Engineer: The target is a 4'-phosphopantetheinyl transferase family protein from Lysinibacillus.

Target sequence: MEIKSGECHIWRFDSNEVTPDLVNILSKEEKTRYLIYKYIKDKNRFLKSAAMLRILLSLYTGISLEKLIISRKCNECDRNHGKPILINSREINFSLSYSKNIVVIGIYKNFKIGVDIEWINNDFPCEEVIQSILSYEELKKHNVLGTNEKLKNFYFYWTIKESLTKATGQGLNAGFNNISIERDNNYESIQVVNYPGFNNDFHDISMKSMIFEENYMLSLAVFDSLKTIKFYNESDISKYTEIM

Starting minibinder: MSEEARKRFDELEDLLGYDLYDNPRLVFYIFARLAKEFGVPLEELVEELKKRFPEYEDIIDEEYRDFKQ

Here is the predicted structure of the unmutated complex.
Amino acid sequence: MEIKSGECHIWRFDSNEVTPDLVNILSKEEKTRYLIYKYIKDKNRFLKSAAMLRILLSLYTGISLEKLIISRKCNECDRNHGKPILINSREINFSLSYSKNIVVIGIYKNFKIGVDIEWINNDFPCEEVIQSILSYEELKKHNVLGTNEKLKNFYFYWTIKESLTKATGQGLNAGFNNISIERDNNYESIQVVNYPGFNNDFHDISMKSMIFEENYMLSLAVFDSLKTIKFYNESDISKYTEIM
Amino acid sequence: MSEEARKRFDELEDLLGYDLYDNPRLVFYIFARLAKEFGVPLEELVEELKKRFPEYEDIIDEEYRDFKQ
């Protein structure tokens, strides 16, 4: 499967739609982790995400499923329960996110990518917890918004900071309320203003955010000049492989 | 953990409910920030979350492992 420079591919899957034969896609280590989950919803979400990631990485790299080397090694305990890292390709980068039953995999060529998807819970008490996520300047702008706009603004900042920190590699260890993002009213311009402890040049970062499938916030960050975003779902896989 | 920290965890549990399956990273981040505020070690946070949300034990372990990386 081809991916051009400046092109981001966003794949969407539903973890409620699994078959037992997907287990055959998993590595031995991934099968072991799959079996550890106690609850079927958690098993299925891991199975769908791990199996689809292996299929997609095989499609983009041209490396067969059995020859893909995906490490899940934990830095602290040498066990295979960490985040997936593709060892035997340098060209294909990815980011995985899920919320409820929806699994998203972002693919980008040659540059780091972070994606985040979050179900917008209309009953979420965002005002009670927002101080741990928004910076002081972001809070000042937030506090003058109407109630419905506040909820969307909360999920924007959460997902964009998740996407950014996944792309930088800091993850949840970054104090999100120390990161400042500037945006226009239409989310057409999104820029990092301040990110303590990250010394790279921010104008090489492209960020996008959107309402996805009506009830989700989807954000992405790439360390490149993003030109286009293409969306795919599971039914598109059969166009590129007979594995499914 | 202190009684003051436990009271704050109780308040957050009541507010957030059982949203761990839907948005696990968000919920874990919020509790992790509270734990840091009170000086609660990460391992103690994880054990406390498992007591409060026993049906999400696997999700909590997954987020803990991701947080440590």

Analyst: All structures and binding outcomes here are computed, not measured.

Engineer: Round 1 makes D22E, Y29V and E55L in the binder. D22 touches target S99, K100 and W119, and E55 grazes target Y39. Y29 packs on target I133, W158 and L172 and hydrogen-bonds to the target backbone at S132 and F176. Are these worth keeping?

Analyst: No, predicted binding declines sharply, and no reliable complex emerges. Valine lacks tyrosine's reach and hydroxyl, a plausible cause, though the edits come together.

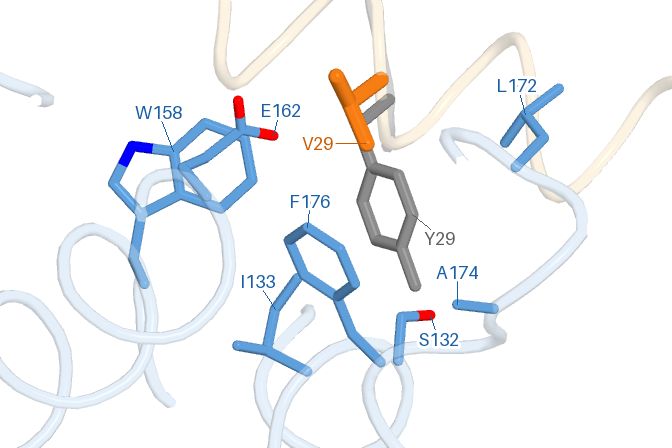
Y29V near target I133, W158 and F176, with the old side chain gray, the new one orange and target residues blue. Here and below, any dashes link polar atoms that lie close in one sampled model; only those that persist from model to model count as bonds in the text.

Engineer: Round 2 combines D22E, R33L, I59K and F67Y. Besides D22's contacts, binder R33 hydrogen-bonds to target N177, I59 rests on target D42, and F67 on target L172 and N173. True or false: affinity rises.

Analyst: False; predicted affinity falls steeply. Binder K59 pairs with target D42 but sits near the like-charged R45. Binder E22 only skims its neighbors, and L33 cannot hydrogen-bond through its side chain. These costs may outweigh the new pair.

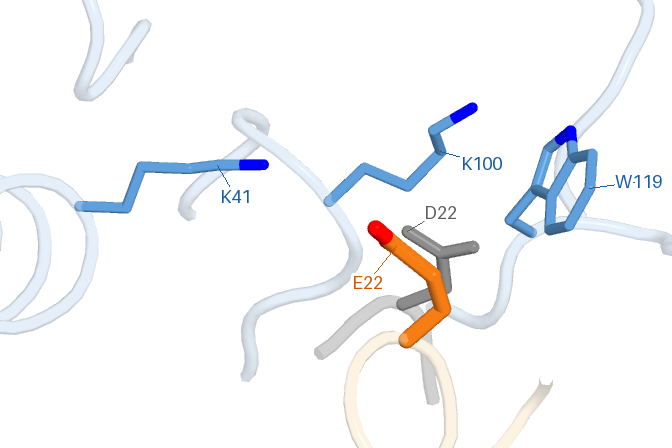
D22E beside target K41, K100 and W119.

Engineer: Round 3 tries L26F, Y29W and E55Q. Binder L26 lies against target F124, F154 and W158, with Y29 and E55 as before. Does the modelled complex tighten or loosen?

Analyst: It loosens greatly. Binder F26 keeps those partners and Q55 meets target Y39, but W29 loses tyrosine's hydrogen bonds and the binder shifts. The larger rings may fit poorly.

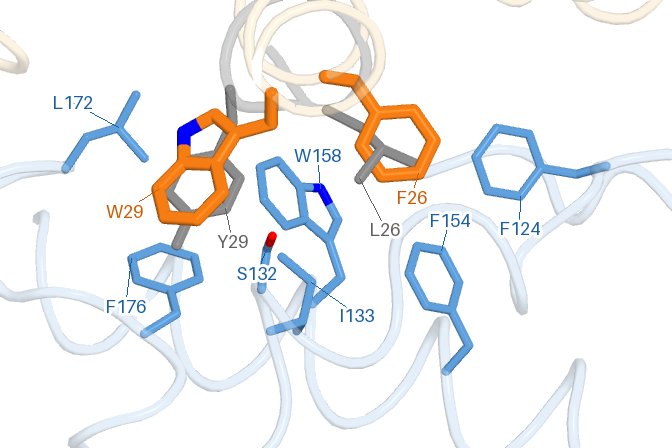
Y29W and L26F among target F124, F154, W158 and F176.

Engineer: Round 4 brings L15F, R25F and R65I. Binder L15 touches target P125 and E128, R25 forms a salt bridge with target E162, and R65 hydrogen-bonds to target H81. Would they be worth adopting?

Analyst: No, predicted binding declines. Binder F15 keeps only target P125, F25 leans on target W158, and I65 on target C74 and H81. Nonpolar packing apparently fails to replace the arginines' polar bonds.

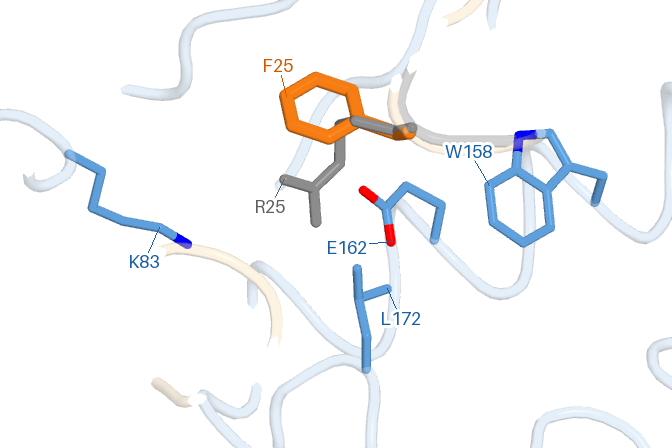
R25F near target W158, E162 and L172.

Engineer: Round 5 has L16M, D19H, Y56E and D66P. Binder L16 packs on target F124 and P125, D19 and D66 barely reach the target, and Y56 has no lasting contact. True or false: these boost affinity.

Analyst: True, predicted affinity goes up, and this becomes the template, carrying all four edits. Binder H19 hydrogen-bonds to target N121 and the D123 backbone and packs on F124. Binder E56 pairs with target K41, M16 keeps leucine's partners, and P66 contributes little contact. Putting idle positions to work probably helps, as may removing an acid near target D123, but no edit is isolated.

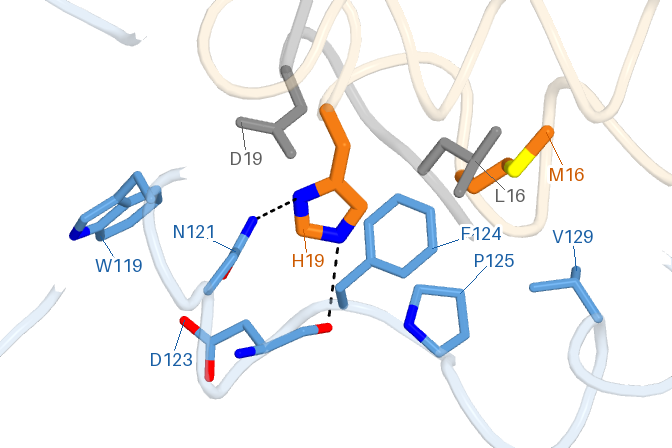
D19H and L16M beside target N121, D123, F124 and P125.

Engineer: Round 6 makes R25K, Y29Q and R33L. In this template, binder R25 pairs with target D116 and E118, Y29 keeps its pocket, and R33 grazes target S132 and N177. Tighter or looser?

Analyst: Much looser in the model. Binder K25 preserves the salt bridges, but Q29 touches only target W158 and the binder moves. Losing the aromatic ring seems the likeliest cause.

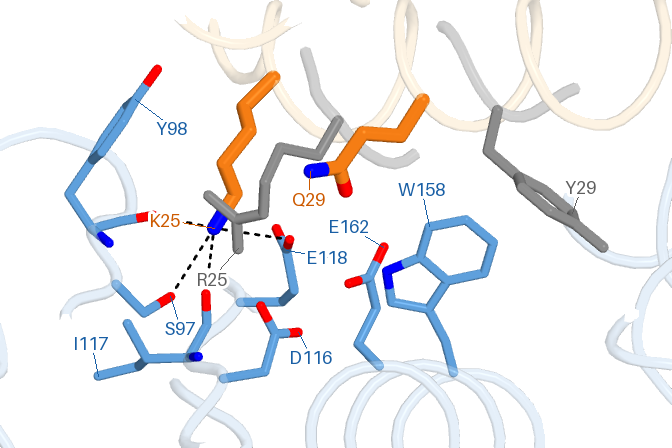
R25K and Y29Q near target D116, E118 and W158.

Engineer: Round 7 is L26G, D58F and P66N. Binder L26 sits among target F124, F154, Y155 and W158, D58 contacts target Y37 and K38, and P66 grazes target N173. Worth keeping?

Analyst: No, predicted binding drops heavily. Binder F58 packs broadly, including on target Y37, F46 and Y98, but G26 leaves the aromatic cluster nearly untouched. Glycine probably opens a cavity and may also weaken the helix.

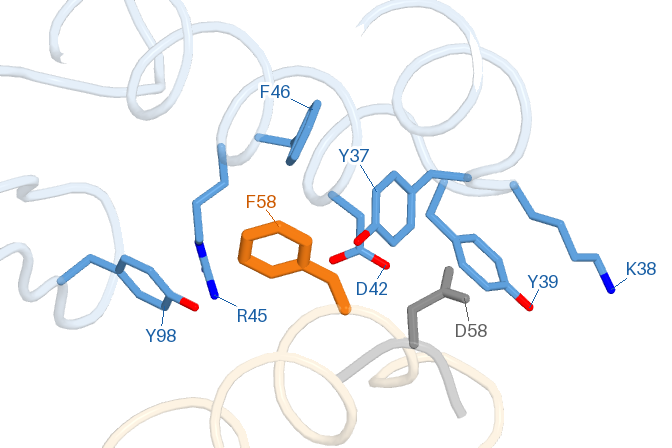
D58F among target Y37, D42, R45, F46 and Y98.

Engineer: Round 8 tries M16Q, D61S and E63S. Binder M16 rests on target F124 and P125, D61's backbone bonds to target H81, and E63 hydrogen-bonds to target Y98. True or false: affinity improves.

Analyst: False; computed affinity goes far down. The binder's serines find target H81 and L172, but the binder shifts, and Q16 and L15 both let go of target P125. That patch seems to favor nonpolar side chains.

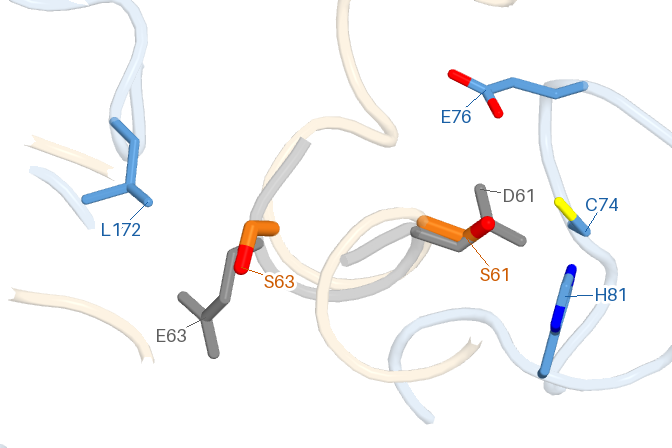
D61S and E63S near target H81 and L172, with the two designs overlaid.

Engineer: Round 9 combines Y29L, I30S and P66H. Binder Y29 fills its usual pocket, I30 packs on target V129 and I133, and P66 is marginal. Does the complex tighten or loosen?

Analyst: The model has it loosening. Binder L29 packs on target V129, I133 and W158 but loses tyrosine's hydrogen bonds, S30 barely makes contact, and the binder shifts. Leucine seems only a partial substitute, and serine too small and polar.

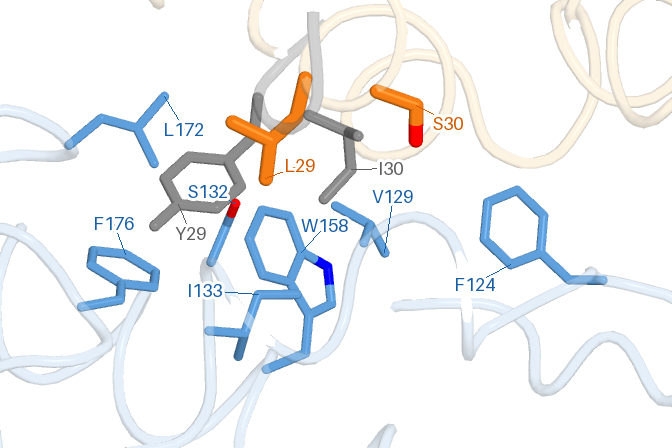
Y29L and I30S near target V129, I133, W158 and F176.

Engineer: Round 10 makes I30N, D61E and K68Q. Binder I30 touches target V129 and I133, D61 target H81, and K68 forms a salt bridge with target E76. Should these be adopted?

Analyst: No, predicted binding declines severely. The binder docks differently, with N30 grazing target D42 and neither E61 nor Q68 holding a contact. A polar amide may suit the hydrophobic patch poorly, though the lost salt bridge could matter too.

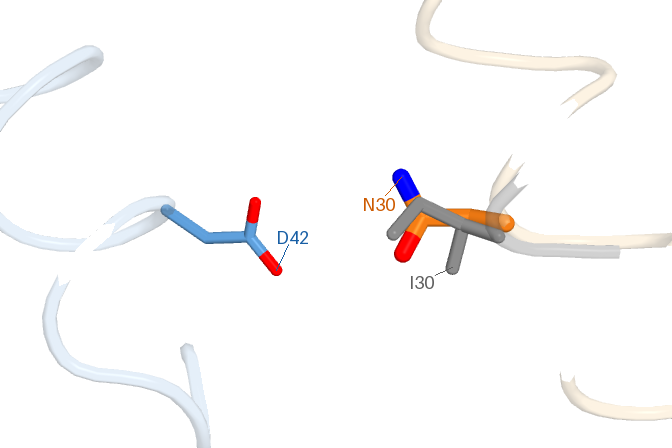
I30N near target D42, with the two designs overlaid.

Engineer: Round 11 brings H19D, N23H, L26P and E57D. Binder H19 bonds to target N121 and D123, N23 to target E118, W119 and N121. L26 occupies the aromatic cluster, and E57 has no steady partner. True or false: affinity goes up.

Analyst: False; predicted affinity plunges, with no dependable placement of the binder. Proline could distort the helix, and D19 restores an acid near target D123, but the effects cannot be separated.

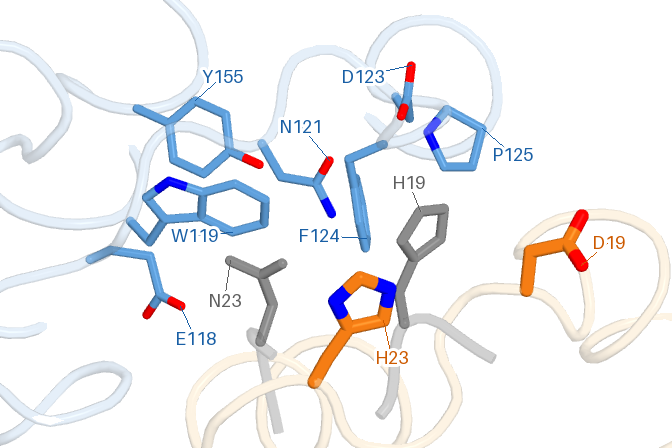
H19D and N23H overlaid near target E118, N121, D123 and F124.

Engineer: Round 12 pairs L26A with D61E and K68Q. The old residues touch the target's aromatic cluster, H81 and E76, respectively. Tighter or looser?

Analyst: Far looser in the prediction. Binder E61 gains a salt bridge with target R79, but Q68 loses target E76, and A26 no longer reaches target F154 or Y155. Alanine probably underfills the site, though K68Q remains a suspect.

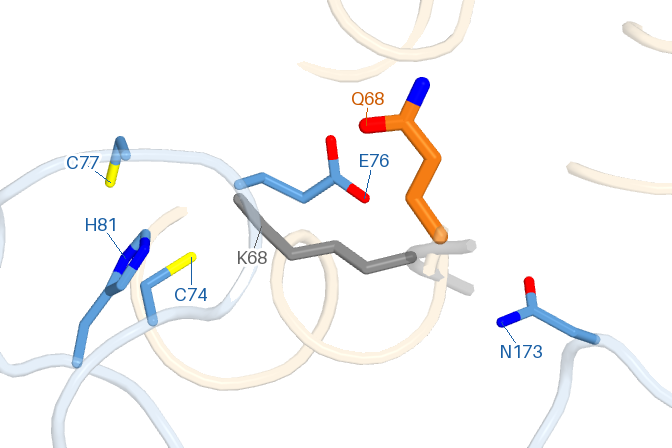
K68Q near target E76, H81 and N173.

Engineer: Round 13 is L15P, Y29Q, R33Y and E57S. Binder L15 packs on target P125 and E128, Y29 sits against target W158 and F176, and R33 and E57 contribute little. Worth keeping?

Analyst: No, predicted binding falls drastically and no credible complex forms. Without contacts to read, I can only suspect the proline in a helix and the missing tyrosine.

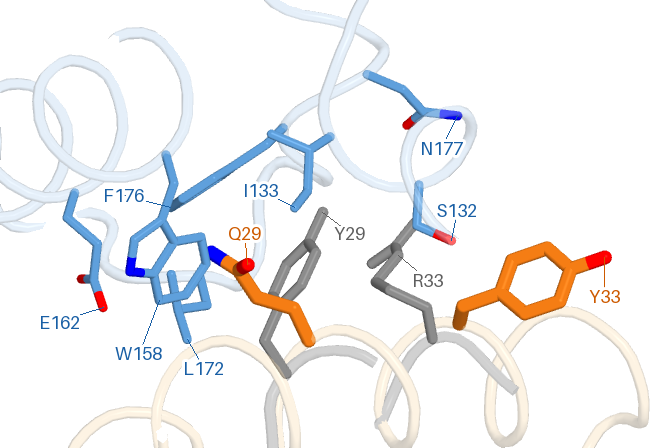
Y29Q and R33Y overlaid near target S132, W158, F176 and N177.

Engineer: Round 14 tries Y21W, Y29I, D61M and E62F. Binder Y21 touches target K41, Y29 its pocket, and D61 target H81, while E62 forms salt bridges with target R33 and R45. True or false: these raise affinity.

Analyst: False; modelled affinity is much lower. Binder W21 and F62 gain packing, but the salt bridges go, and I29 keeps only target W158 and L172. Again, nonpolar contact seems a poor trade for well-placed polar bonds.

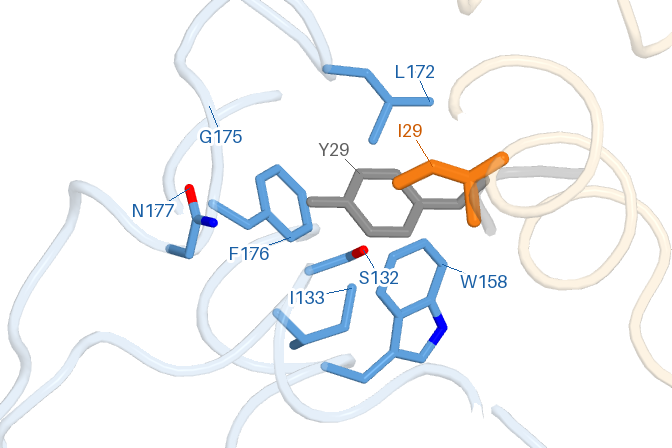
Y29I among target I133, W158, L172 and F176.

Engineer: Round 15 makes R8K, Y21E, E55K and D61S. Binder R8 has no steady contact, while Y21, E55 and D61 touch target K41, Y39 and H81, respectively. Does the modelled complex tighten or loosen?

Analyst: Neither; it is about the same, so the template stays. Binder E21 pairs with target K41, while K55 and S61 barely touch their neighbors. These positions seem tolerant, or small effects cancel. This also suggests D61S is not the main problem in round 8.

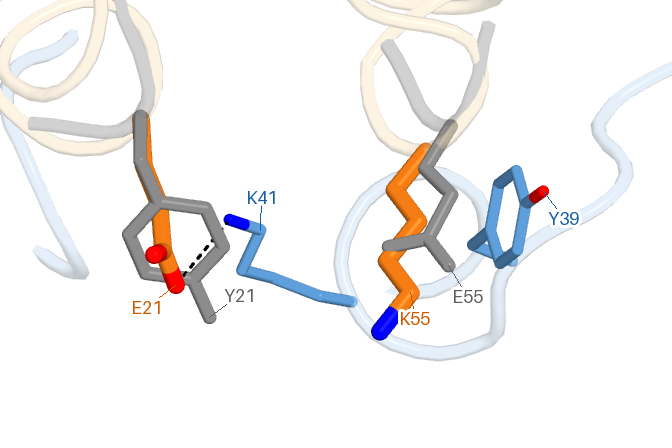
Y21E and E55K beside target Y39 and K41.

Engineer: Round 16 combines N23H, K36I and F67Y. Binder N23 hydrogen-bonds to target E118, W119 and N121, K36 grazes target N173, and F67 packs on target L172. Are these worth adopting?

Analyst: Yes, predicted binding improves, and all three join the template. Binder H23 still bonds to target E118 and N121 and also packs on W119, F124 and Y155. Binder I36 meets target L172, and Y67 makes backbone hydrogen bonds with target L172 and N173. Adding packing while retaining polar bonds probably helps. N23H and F67Y also appear in weaker designs, so context matters and neither earns sole credit.

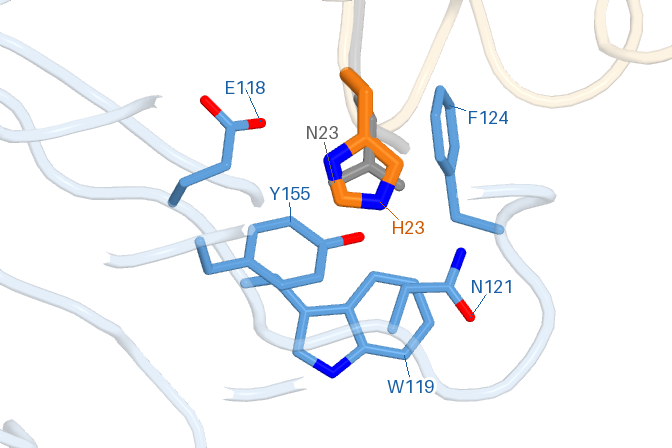
N23H among target E118, W119, N121, F124 and Y155.

Engineer: Round 17 has K50W, D58K, R65K and P66W. Binder K50 lies near target R79, and D58 contacts target Y37 and K38. R65 now bonds to target E162, T165 and Q170, and P66 to the target's L172 backbone. True or false: affinity rises.

Analyst: False; predicted affinity goes down, and the template stands. Binder W50 finds no partner, K58 touches target I36, K65 moves to target C74 and H81, and W66 to target K83 and L96. The binder's tail seems to lose its anchoring bonds.

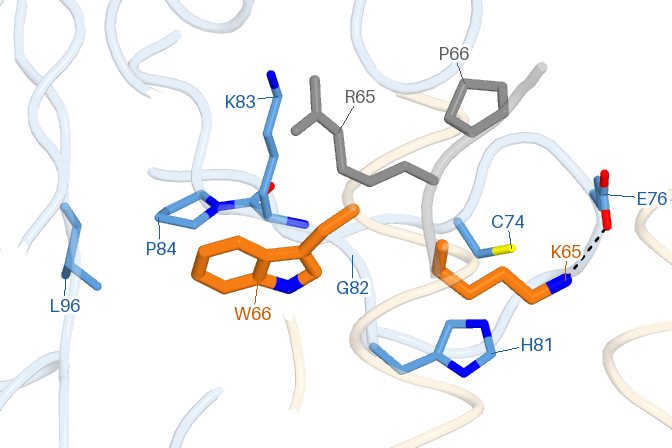
R65K and P66W near target C74, H81, K83 and L96, with the two designs overlaid.

Engineer: Which design comes out best?

Analyst: The round 16 template, with L16M, D19H, N23H, K36I, Y56E, D66P and F67Y, is predicted to bind better than the start: MSEEARKRFDELEDLMGYHLYDHPRLVFYIFARLAIEFGVPLEELVEELKKRFPEEEDIIDEEYRPYKQ

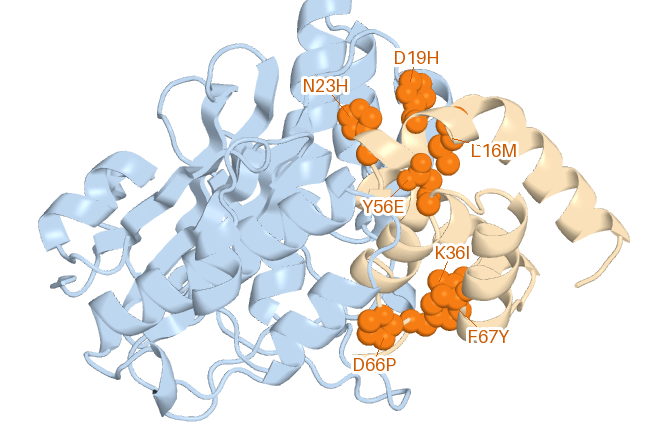
The final complex, with the target pale blue, the binder pale orange and side chains that differ from the start as orange spheres.

Engineer: What does this target want from a binder?

Analyst: The predictions favor a hydrophobic core: binder Y29 against target I133, W158, L172 and F176 with its hydrogen bonds intact, L26 in the aromatic cluster, and I30 on target V129 and I133. Nonpolar binder residues at 15 and 16 cover target P125, and I36 covers target L172. Histidines at binder 19 and 23 combine hydrogen bonding with packing around target N121 and F124.

They also favor matched charges: a positive binder residue at 25 for target D116 and E118, binder R65 for target E162, and binder E62 for target R33 and R45. Every design replacing binder Y29, L26 or I30 fares worse, though always alongside other edits. The predictions argue against shrinking or enlarging that core, making it polar, putting proline into the contacting helices, and trading established salt bridges for bulk.